Editing a minibinder against an MGS-like domain

The target was an MGS-like domain-containing protein: MKRAILSVWDKAGLVEFARELAGLGFELVSTGGTARALAQAGLPVTNVSDVTGFPEILDGRVKTLHPAIHGGILARREPAHLDELARHGIAPVDLVVCNLYPFEATIAKPGVTLDEVIEQIDIGGVTLLRAAGKNYAGVAVVVDHADYATVLGELRRDGAVSLATRQRLAVKAFQHTAHYDAAISGYLATALK

The starting design was a 63-residue minibinder: GSSDELLDEYERFMRGEIAYLQALLDALRRRGAPPKLIRAVARGLREYQAFFRYWQEQRAAAQ

The predicted pose of the binder on its target:
């Protein structure tokens, strides 16, 4: 029994990937527009709020911060941490699929407003990616839909994503968050003139 | 072991995330960023801090 958390801006290939994960026995955990897209495709989706048992607060923007989610991401795959997860009724997270709004492409467009840019800032997604990348020893983090085929191939063949692949994916995740932060900062620098 | 090592690691992680947001907010303020952007980042920081305080209270009550 494996758990995947899915929260993406770019849904290219997402439904097909999630369907394959469900067929491999993954529980699909999601929220917001990602959860709606998966549910509309007929996939069994567990909402983040059902995992935490915690009422949504602050317009639902901080739901993934709950230890019922981040504990499962951060836990080392060692008896002490796994036993602690079990004591708290928390399942380990094996896969995090998350990508962020493409600010670089968007802010280059004429007519983009500050309000539009601000609405797309996803602080929770950045936190999710950094937690998963930090624990690549136990978690596969996918930011690029071009990697879906590689991940599926390893899961089908070996029942797990290899350490070498998890390391490569973690590097891509940290690059993704670094580019995301740089794009926001760059827009600000331009706006200050 | 018998300690809450994972929850301690979770709290260290959250403190790091809060510190990161504070540093970003400080940088935006020093640069005179548009007020709407400053308010959006400040709101995110307050939401993280509020959730973390709530969690620490829940954890303390469970001891």

The binder laid two helices across a mostly helical site. Its first helix ran from target His81 and Glu84, past Leu74 and His70, to Thr127, Arg130 and Asp181. Its second returned from target Asp115 and Ile118, past Ile123, to Leu65 and Pro67. All structures and effects on binding were computed, and none was tested by experiment. Each design was made by editing the best binder so far, called the reference, and was compared with it.

1. Binder leucine 7 was changed to tryptophan and tyrosine 20 to arginine, both in the first helix. Leu7 had made a backbone hydrogen bond to target Glu84, while Tyr20 had rested on target Arg130 and hydrogen-bonded to Asp181. Predicted affinity rose, and this design became the reference. Trp7 lay against target Pro67, Gly71, His88 and Ile90 and hydrogen-bonded to Glu84. Arg20 formed a salt bridge with target Asp181, despite the like charge of Arg130 nearby. Burial of the large ring, the new charge pair, or both probably helped.

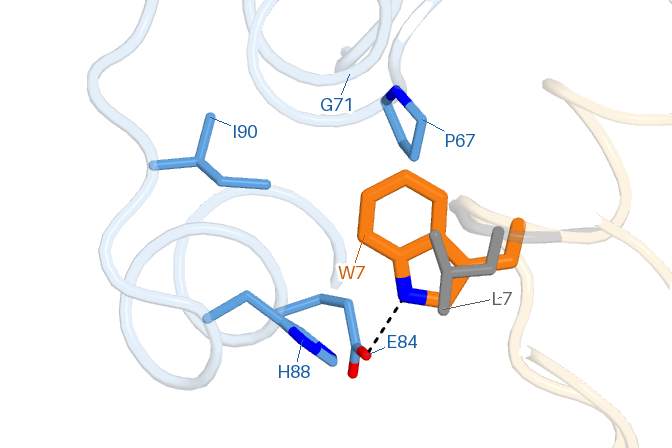
Leucine 7 to tryptophan, with the old side chain gray, the new one orange, and target Pro67, Gly71, Glu84, His88 and Ile90 blue. These views use one predicted model apiece and draw its polar contacts as dashes; the description keeps to bonds found in a majority of the models.

2. Glutamate 17 was changed to histidine and leucine 37 to valine. Glu17 had hydrogen-bonded to target Thr127 and paired with Arg130; Leu37, in the second helix, had touched target Ile118 and Leu188. The design was predicted to bind far more weakly. It could not be placed reliably on the target, so the loss of a charge pair and of hydrophobic reach remained only plausible causes.

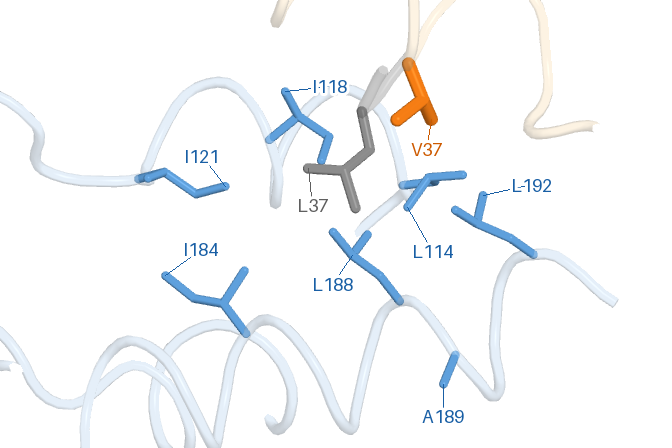
Leucine 37 to valine, near target Leu114, Ile118 and Leu188.

3. The edits were glutamate 9 to glutamine, glutamate 17 to lysine and arginine 20 to histidine. The old residues had formed salt bridges with target Lys134, Arg130 and Asp181, respectively. Predicted affinity fell sharply, and no dependable binding arrangement emerged. The edits likely spoiled the charge match along the first helix, with Lys17 bringing a positive charge toward target Arg130.

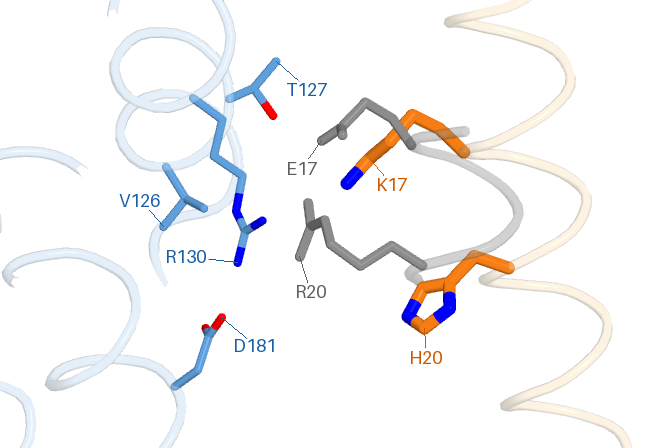
Arginine 20 to histidine and glutamate 17 to lysine, with target Thr127, Arg130 and Asp181.

4. Leucine 6 was changed to glutamate and phenylalanine 13 to valine. Leu6 had nestled among target Ala75, His81, Glu84 and Leu85, and Phe13 had covered a patch including target His70, Leu74 and Ala131. The pair was computed to be highly unfavorable, with the binder's position uncertain. Glu6 may have been repelled by target Glu84, and valine was probably too small to replace the ring.

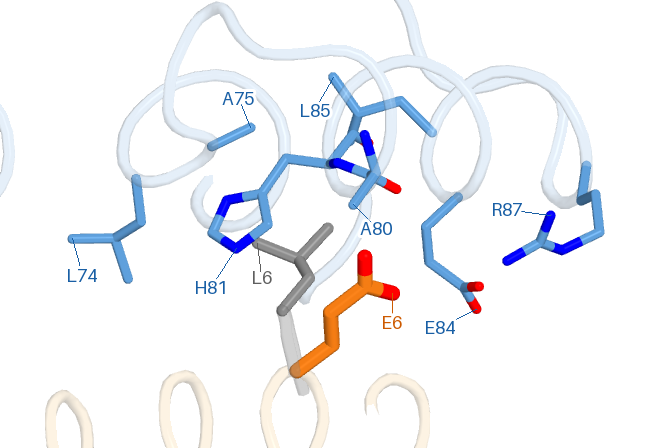
Leucine 6 to glutamate, overlaid on the reference pose beside target Ala75, His81, Glu84 and Leu85.

5. This design changed leucine 21 to proline and phenylalanine 51 to isoleucine. Leu21 had touched target Ile123, and Phe51 had lain against target Phe54, Val62, Leu65, His66 and Pro67. The edits were predicted to be strongly deleterious. Pro21 kept no lasting contact, Ile51 missed target His66 and Pro67, and binder Arg20 lost its salt bridge. Proline may have distorted the first helix, though its effect was not separable from that of Ile51.

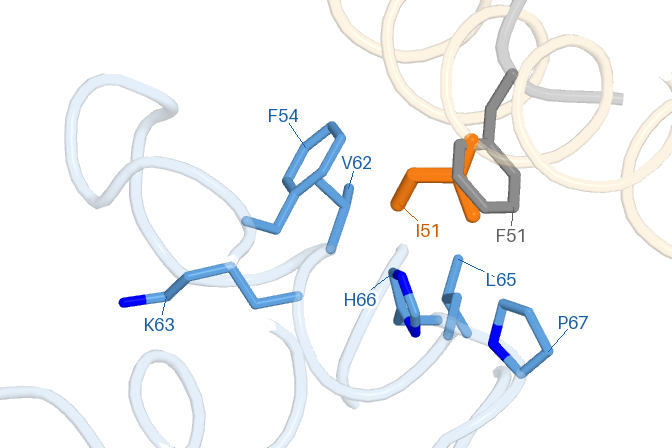
Phenylalanine 51 to isoleucine, with target Phe54, Val62, Leu65, His66 and Pro67.

6. Glutamate 9 and arginine 20 were each changed to tryptophan, and valine 41 to isoleucine. Glu9 had paired with target Lys134 and Arg20 with target Asp181, while Val41 had only grazed target Ile123. Much weaker binding was predicted, without a trustworthy model of the complex. Trading salt bridges for bulky, uncharged rings was a likely cause.

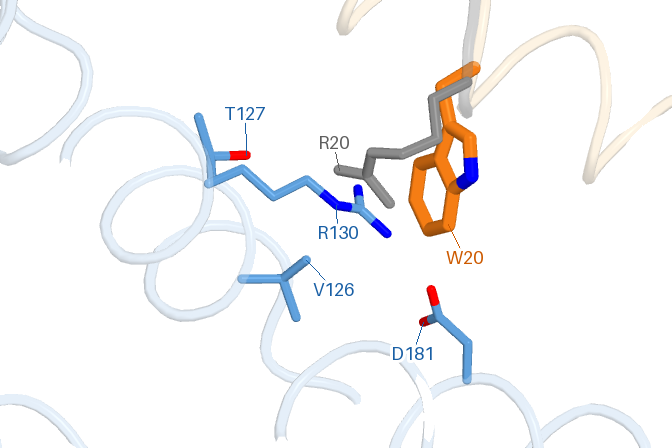
Arginine 20 to tryptophan, beside target Val126, Arg130 and Asp181.

7. The edits were tryptophan 7 to arginine, leucine 28 to tyrosine and tyrosine 48 to glutamate. Trp7 had occupied the patch around target Pro67 and Ile90, and Leu28 had touched target Ile184. Tyr48 had contacted target Leu65 and hydrogen-bonded to Thr127 and the Ile123 backbone. Predicted affinity dropped steeply, and the new contacts could not be established. Charged side chains probably suited these largely nonpolar surfaces less well than the rings had.

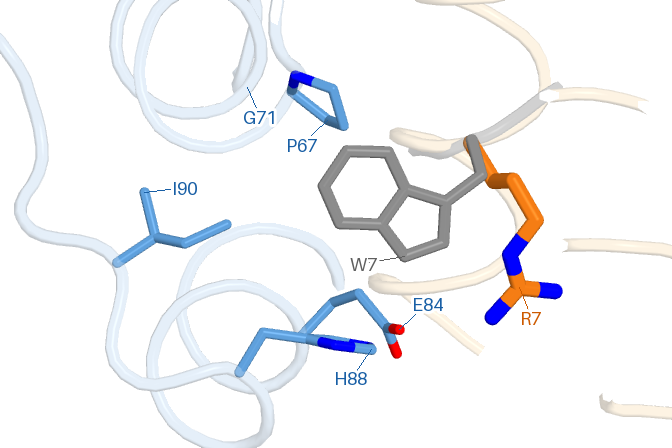
Tryptophan 7 to arginine, overlaid on the reference pose near target Pro67, Glu84 and Ile90.

8. Arginine 31 was changed to leucine, glutamate 47 to tryptophan and tyrosine 48 to isoleucine. Arg31 had hydrogen-bonded to the backbone of target Ser185, Glu47 had touched target Arg61, and Tyr48 had spanned target Leu65, Ile123 and Thr127. The combination was computed to be very unfavorable. Leu31 merely brushed target Leu192, Trp47 met target Leu58 and Arg61, and Ile48 retained only target Leu65. The lost hydrogen bonds and packing seemingly outweighed anything the tryptophan added.

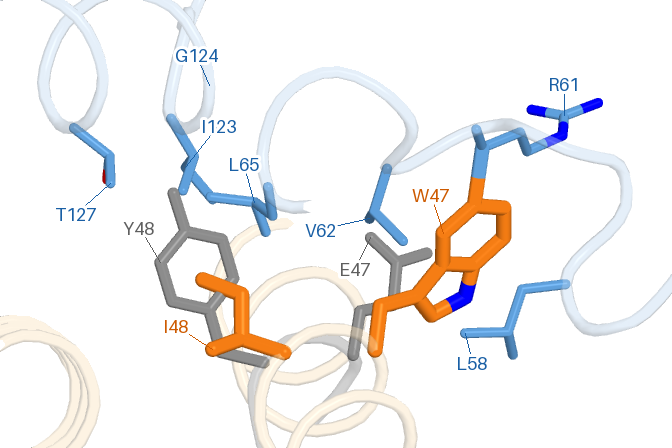
Tyrosine 48 to isoleucine and glutamate 47 to tryptophan, with target Arg61, Leu65, Ile123 and Thr127.

9. Alanine 33, in the loop between the helices, was changed to isoleucine, and valine 41 to alanine. Ala33 had sat against target Ala189, and Val41 had hardly reached target Ile123. The design was predicted to bind much more weakly and had no well-defined placement. These modest contacts did not explain so large a loss; a crowded loop or looser packing within the binder was possible.

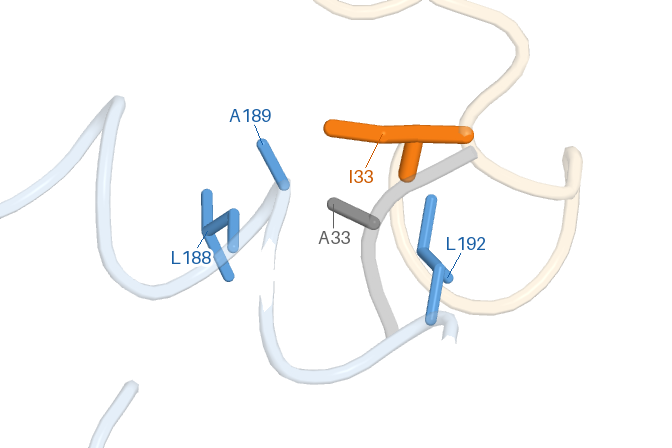
Alanine 33 to isoleucine, near target Leu188, Ala189 and Leu192.

10. This design changed glutamate 5 to arginine, leucine 6 to isoleucine and lysine 36 to arginine. Glu5 had paired with target Arg76 and Lys36 with target Asp115, while Leu6 had lain by target Ala75 and Leu85. The set was predicted to be roughly neutral, and the reference was kept. Arg5 now paired with target Glu84, and Ile6 and Arg36 preserved their predecessors' contacts. Binder Asp4 gained a salt bridge to target Arg87, but binder Trp7 lost target Gly71 and Glu84. Gains and losses apparently balanced.

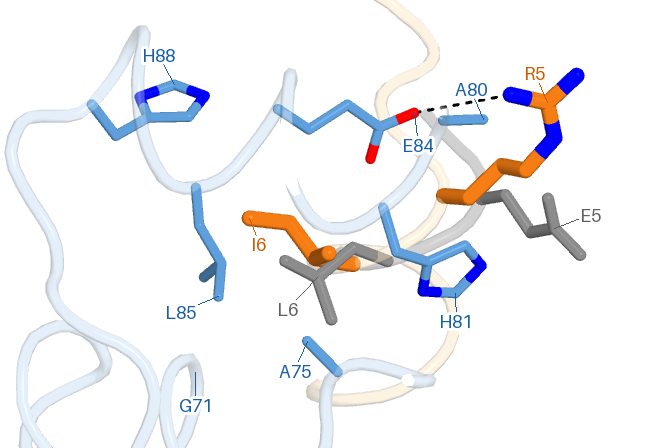
Leucine 6 to isoleucine and glutamate 5 to arginine, with target Ala75, His81, Glu84 and Leu85.

11. Alanine 27 was changed to valine, leucine 37 to isoleucine and arginine 43 to histidine. Ala27 had skimmed target Ser185, Leu37 had touched target Ile118 and Leu188, and Arg43 had paired with target Asp59. Predicted affinity fell a long way. Val27 still made little contact, but Ile37 moved to target Phe103 and Tyr187 and His43 to target Ile118, while binder Arg31 lost packing. This end of the binder appeared to have shifted into a poorer fit.

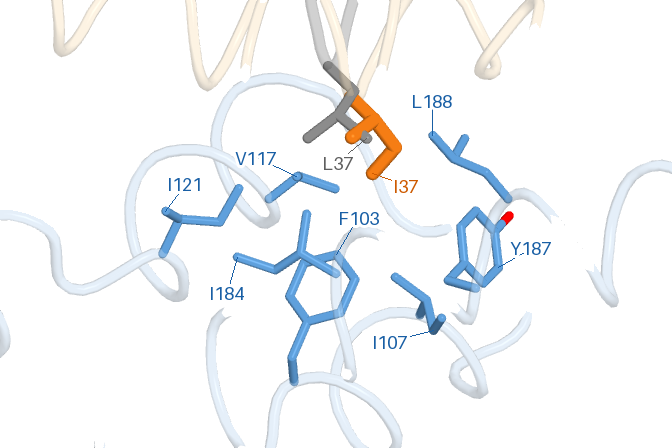
Leucine 37 to isoleucine, among target Phe103, Tyr187 and Leu188.

12. The edits were glutamate 9 to glutamine and arginine 20 to valine, at positions that had paired with target Lys134 and Asp181, respectively. They were predicted to be severely deleterious, and the bound geometry was unresolved. As in designs 3 and 6, removing these charges was the likely problem, but the two were always removed together, so neither could be blamed alone.

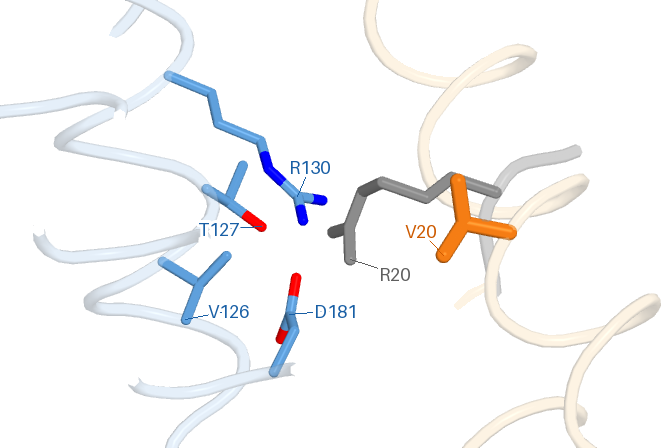
Arginine 20 to valine, beside target Val126, Arg130 and Asp181.

13. Tryptophan 7 was changed to lysine, alanine 33 to phenylalanine and valine 41 to tyrosine. Trp7 had covered target Pro67, Gly71 and Ile90, Ala33 had met target Ala189, and Val41 had been just within reach of target Ile123. Computed binding was far weaker, with no credible placement. Lysine probably could not replace the broad tryptophan face, and the added rings may have crowded positions that had held small residues.

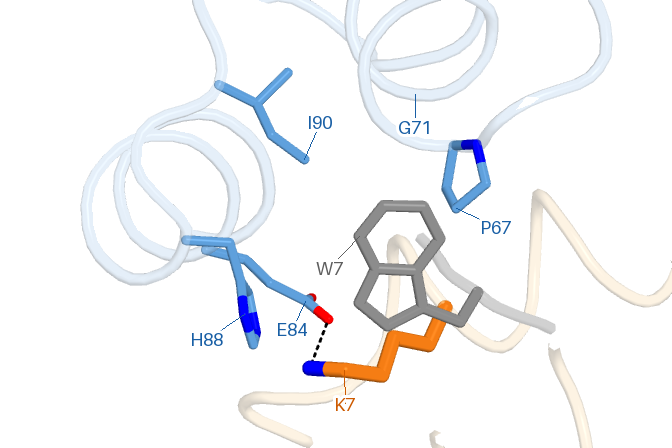
Tryptophan 7 to lysine, with target Pro67, Glu84, His88 and Ile90.

14. Phenylalanine 51 and tryptophan 55 were each changed to methionine. Phe51 had filled the patch around target Phe54 and Leu65, and Trp55 had leaned on target Pro67. Predicted affinity was about unchanged, and the edits were not carried forward. Met51 reached target Phe54, Leu65 and His66, and Met55 kept target Pro67. Elsewhere, binder Leu6 gained contacts as Trp7 lost some. Flexible, nonpolar methionine seemed an adequate substitute for these rings.

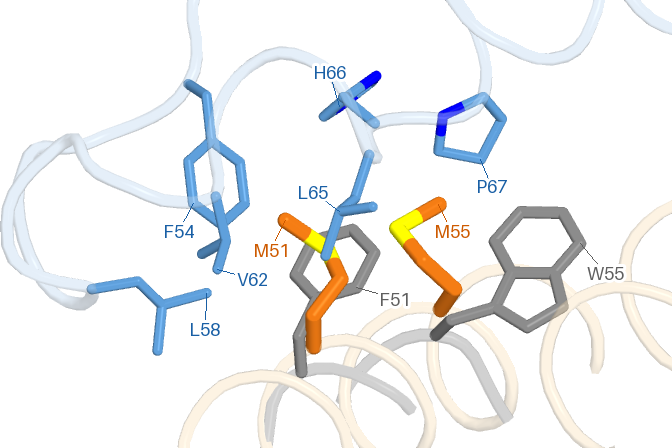
Phenylalanine 51 and tryptophan 55 to methionine, with target Phe54, Leu65, His66 and Pro67.

15. This design changed glutamate 17 to tyrosine and phenylalanine 51 to tryptophan. Glu17 had bonded to target Thr127 and Arg130, and Phe51 had sat between target Phe54 and Pro67. The result was computed to be strongly unfavorable, and no reliable contacts could be assigned. Loss of the salt bridge was again a plausible cause, although Trp51 may also have been too bulky.

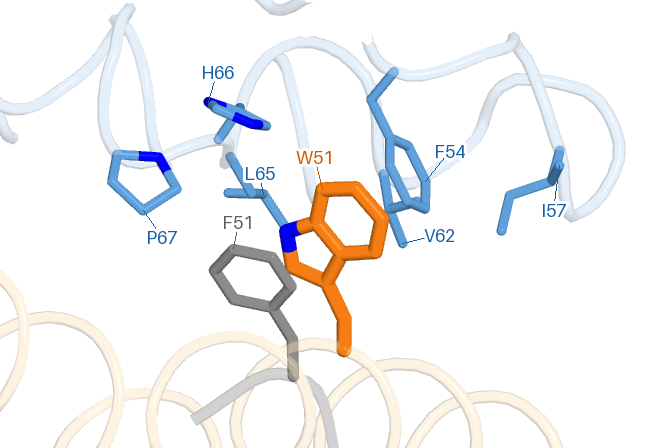
Phenylalanine 51 to tryptophan, near target Phe54, Val62, Leu65 and Pro67.

16. Aspartate 4 was changed to glutamate, tyrosine 48 to histidine and phenylalanine 51 to methionine. Asp4 had been close to the like-charged target Glu84, Tyr48 had hydrogen-bonded to target Ile123 and Thr127, and Phe51 had covered the patch around target Leu65. The design was predicted to bind more tightly and became the reference. Glu4 had no persistent target contact. His48 still touched target Leu65 and Ile123 and kept the Thr127 hydrogen bond, while Met51 met target Phe54, Leu65, His66 and Pro67. Eased repulsion or a better fit of the second helix may have helped, but no edit was isolated.

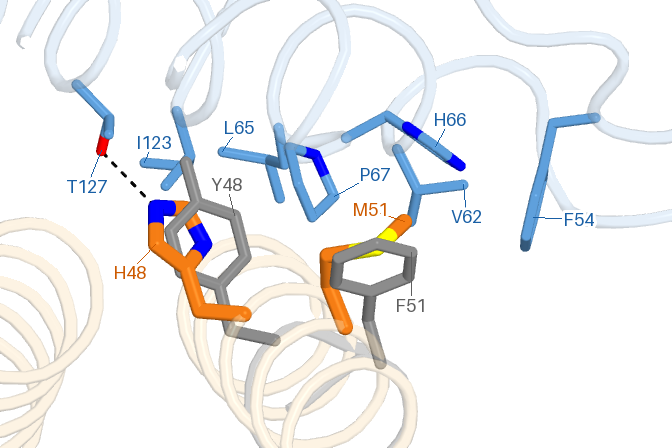
Phenylalanine 51 to methionine and tyrosine 48 to histidine, with target Phe54, Leu65, Ile123 and Thr127.

17. The edits were leucine 21 to isoleucine, leucine 28 to glutamine and glutamate 47 to methionine. Leu21 had touched target Ile123, Leu28 had rested on target Ile184 and Ser185, and Glu47 had lain by target Val62 and Asp59. Predicted affinity fell greatly, leaving the binding mode unclear. A polar glutamine facing target Ile184, or isoleucine's different branching within the helix, could have contributed.

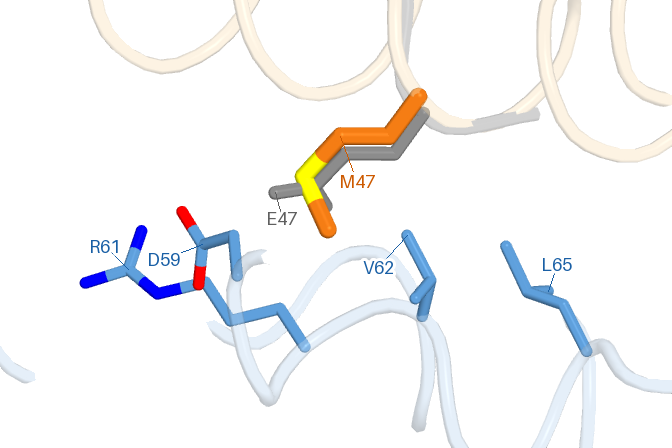
Glutamate 47 to methionine, overlaid on the reference pose near target Asp59, Arg61 and Val62.

The best overall was design 16, which was predicted to bind far more tightly than the start: GSSEELWDEYERFMRGEIARLQALLDALRRRGAPPKLIRAVARGLREHQAMFRYWQEQRAAAQ

It carried Trp7 and Arg20 from design 1 together with Glu4, His48 and Met51, and its interface was modelled with confidence.

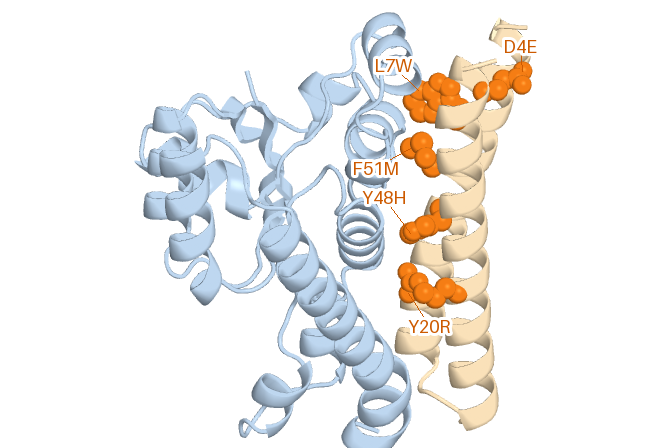
The whole final complex, with the target pale blue, the binder pale orange and side chains that differ from the start as orange spheres.

Because edits always came in groups, the preferences of single positions were inferred. Along the binder's first helix, the predictions favored an aliphatic residue at 6, tryptophan at 7 against target Pro67 and Ile90, and phenylalanine at 13 over target His70 and Leu74. They also favored matched charges: glutamate at 9 for target Arg76 or Lys134, glutamate at 17 for target Arg130, and arginine at 20 for target Asp181. Leucines at 21, 28 and 37 and a small residue at 33 were best retained. Position 48 suited a ring able to hydrogen-bond to target Thr127, and 51 suited methionine or phenylalanine. The predictions disfavored designs that removed the central salt bridges, put charges at 6, 7 or 48, placed proline in the first helix, or added bulk to the loop.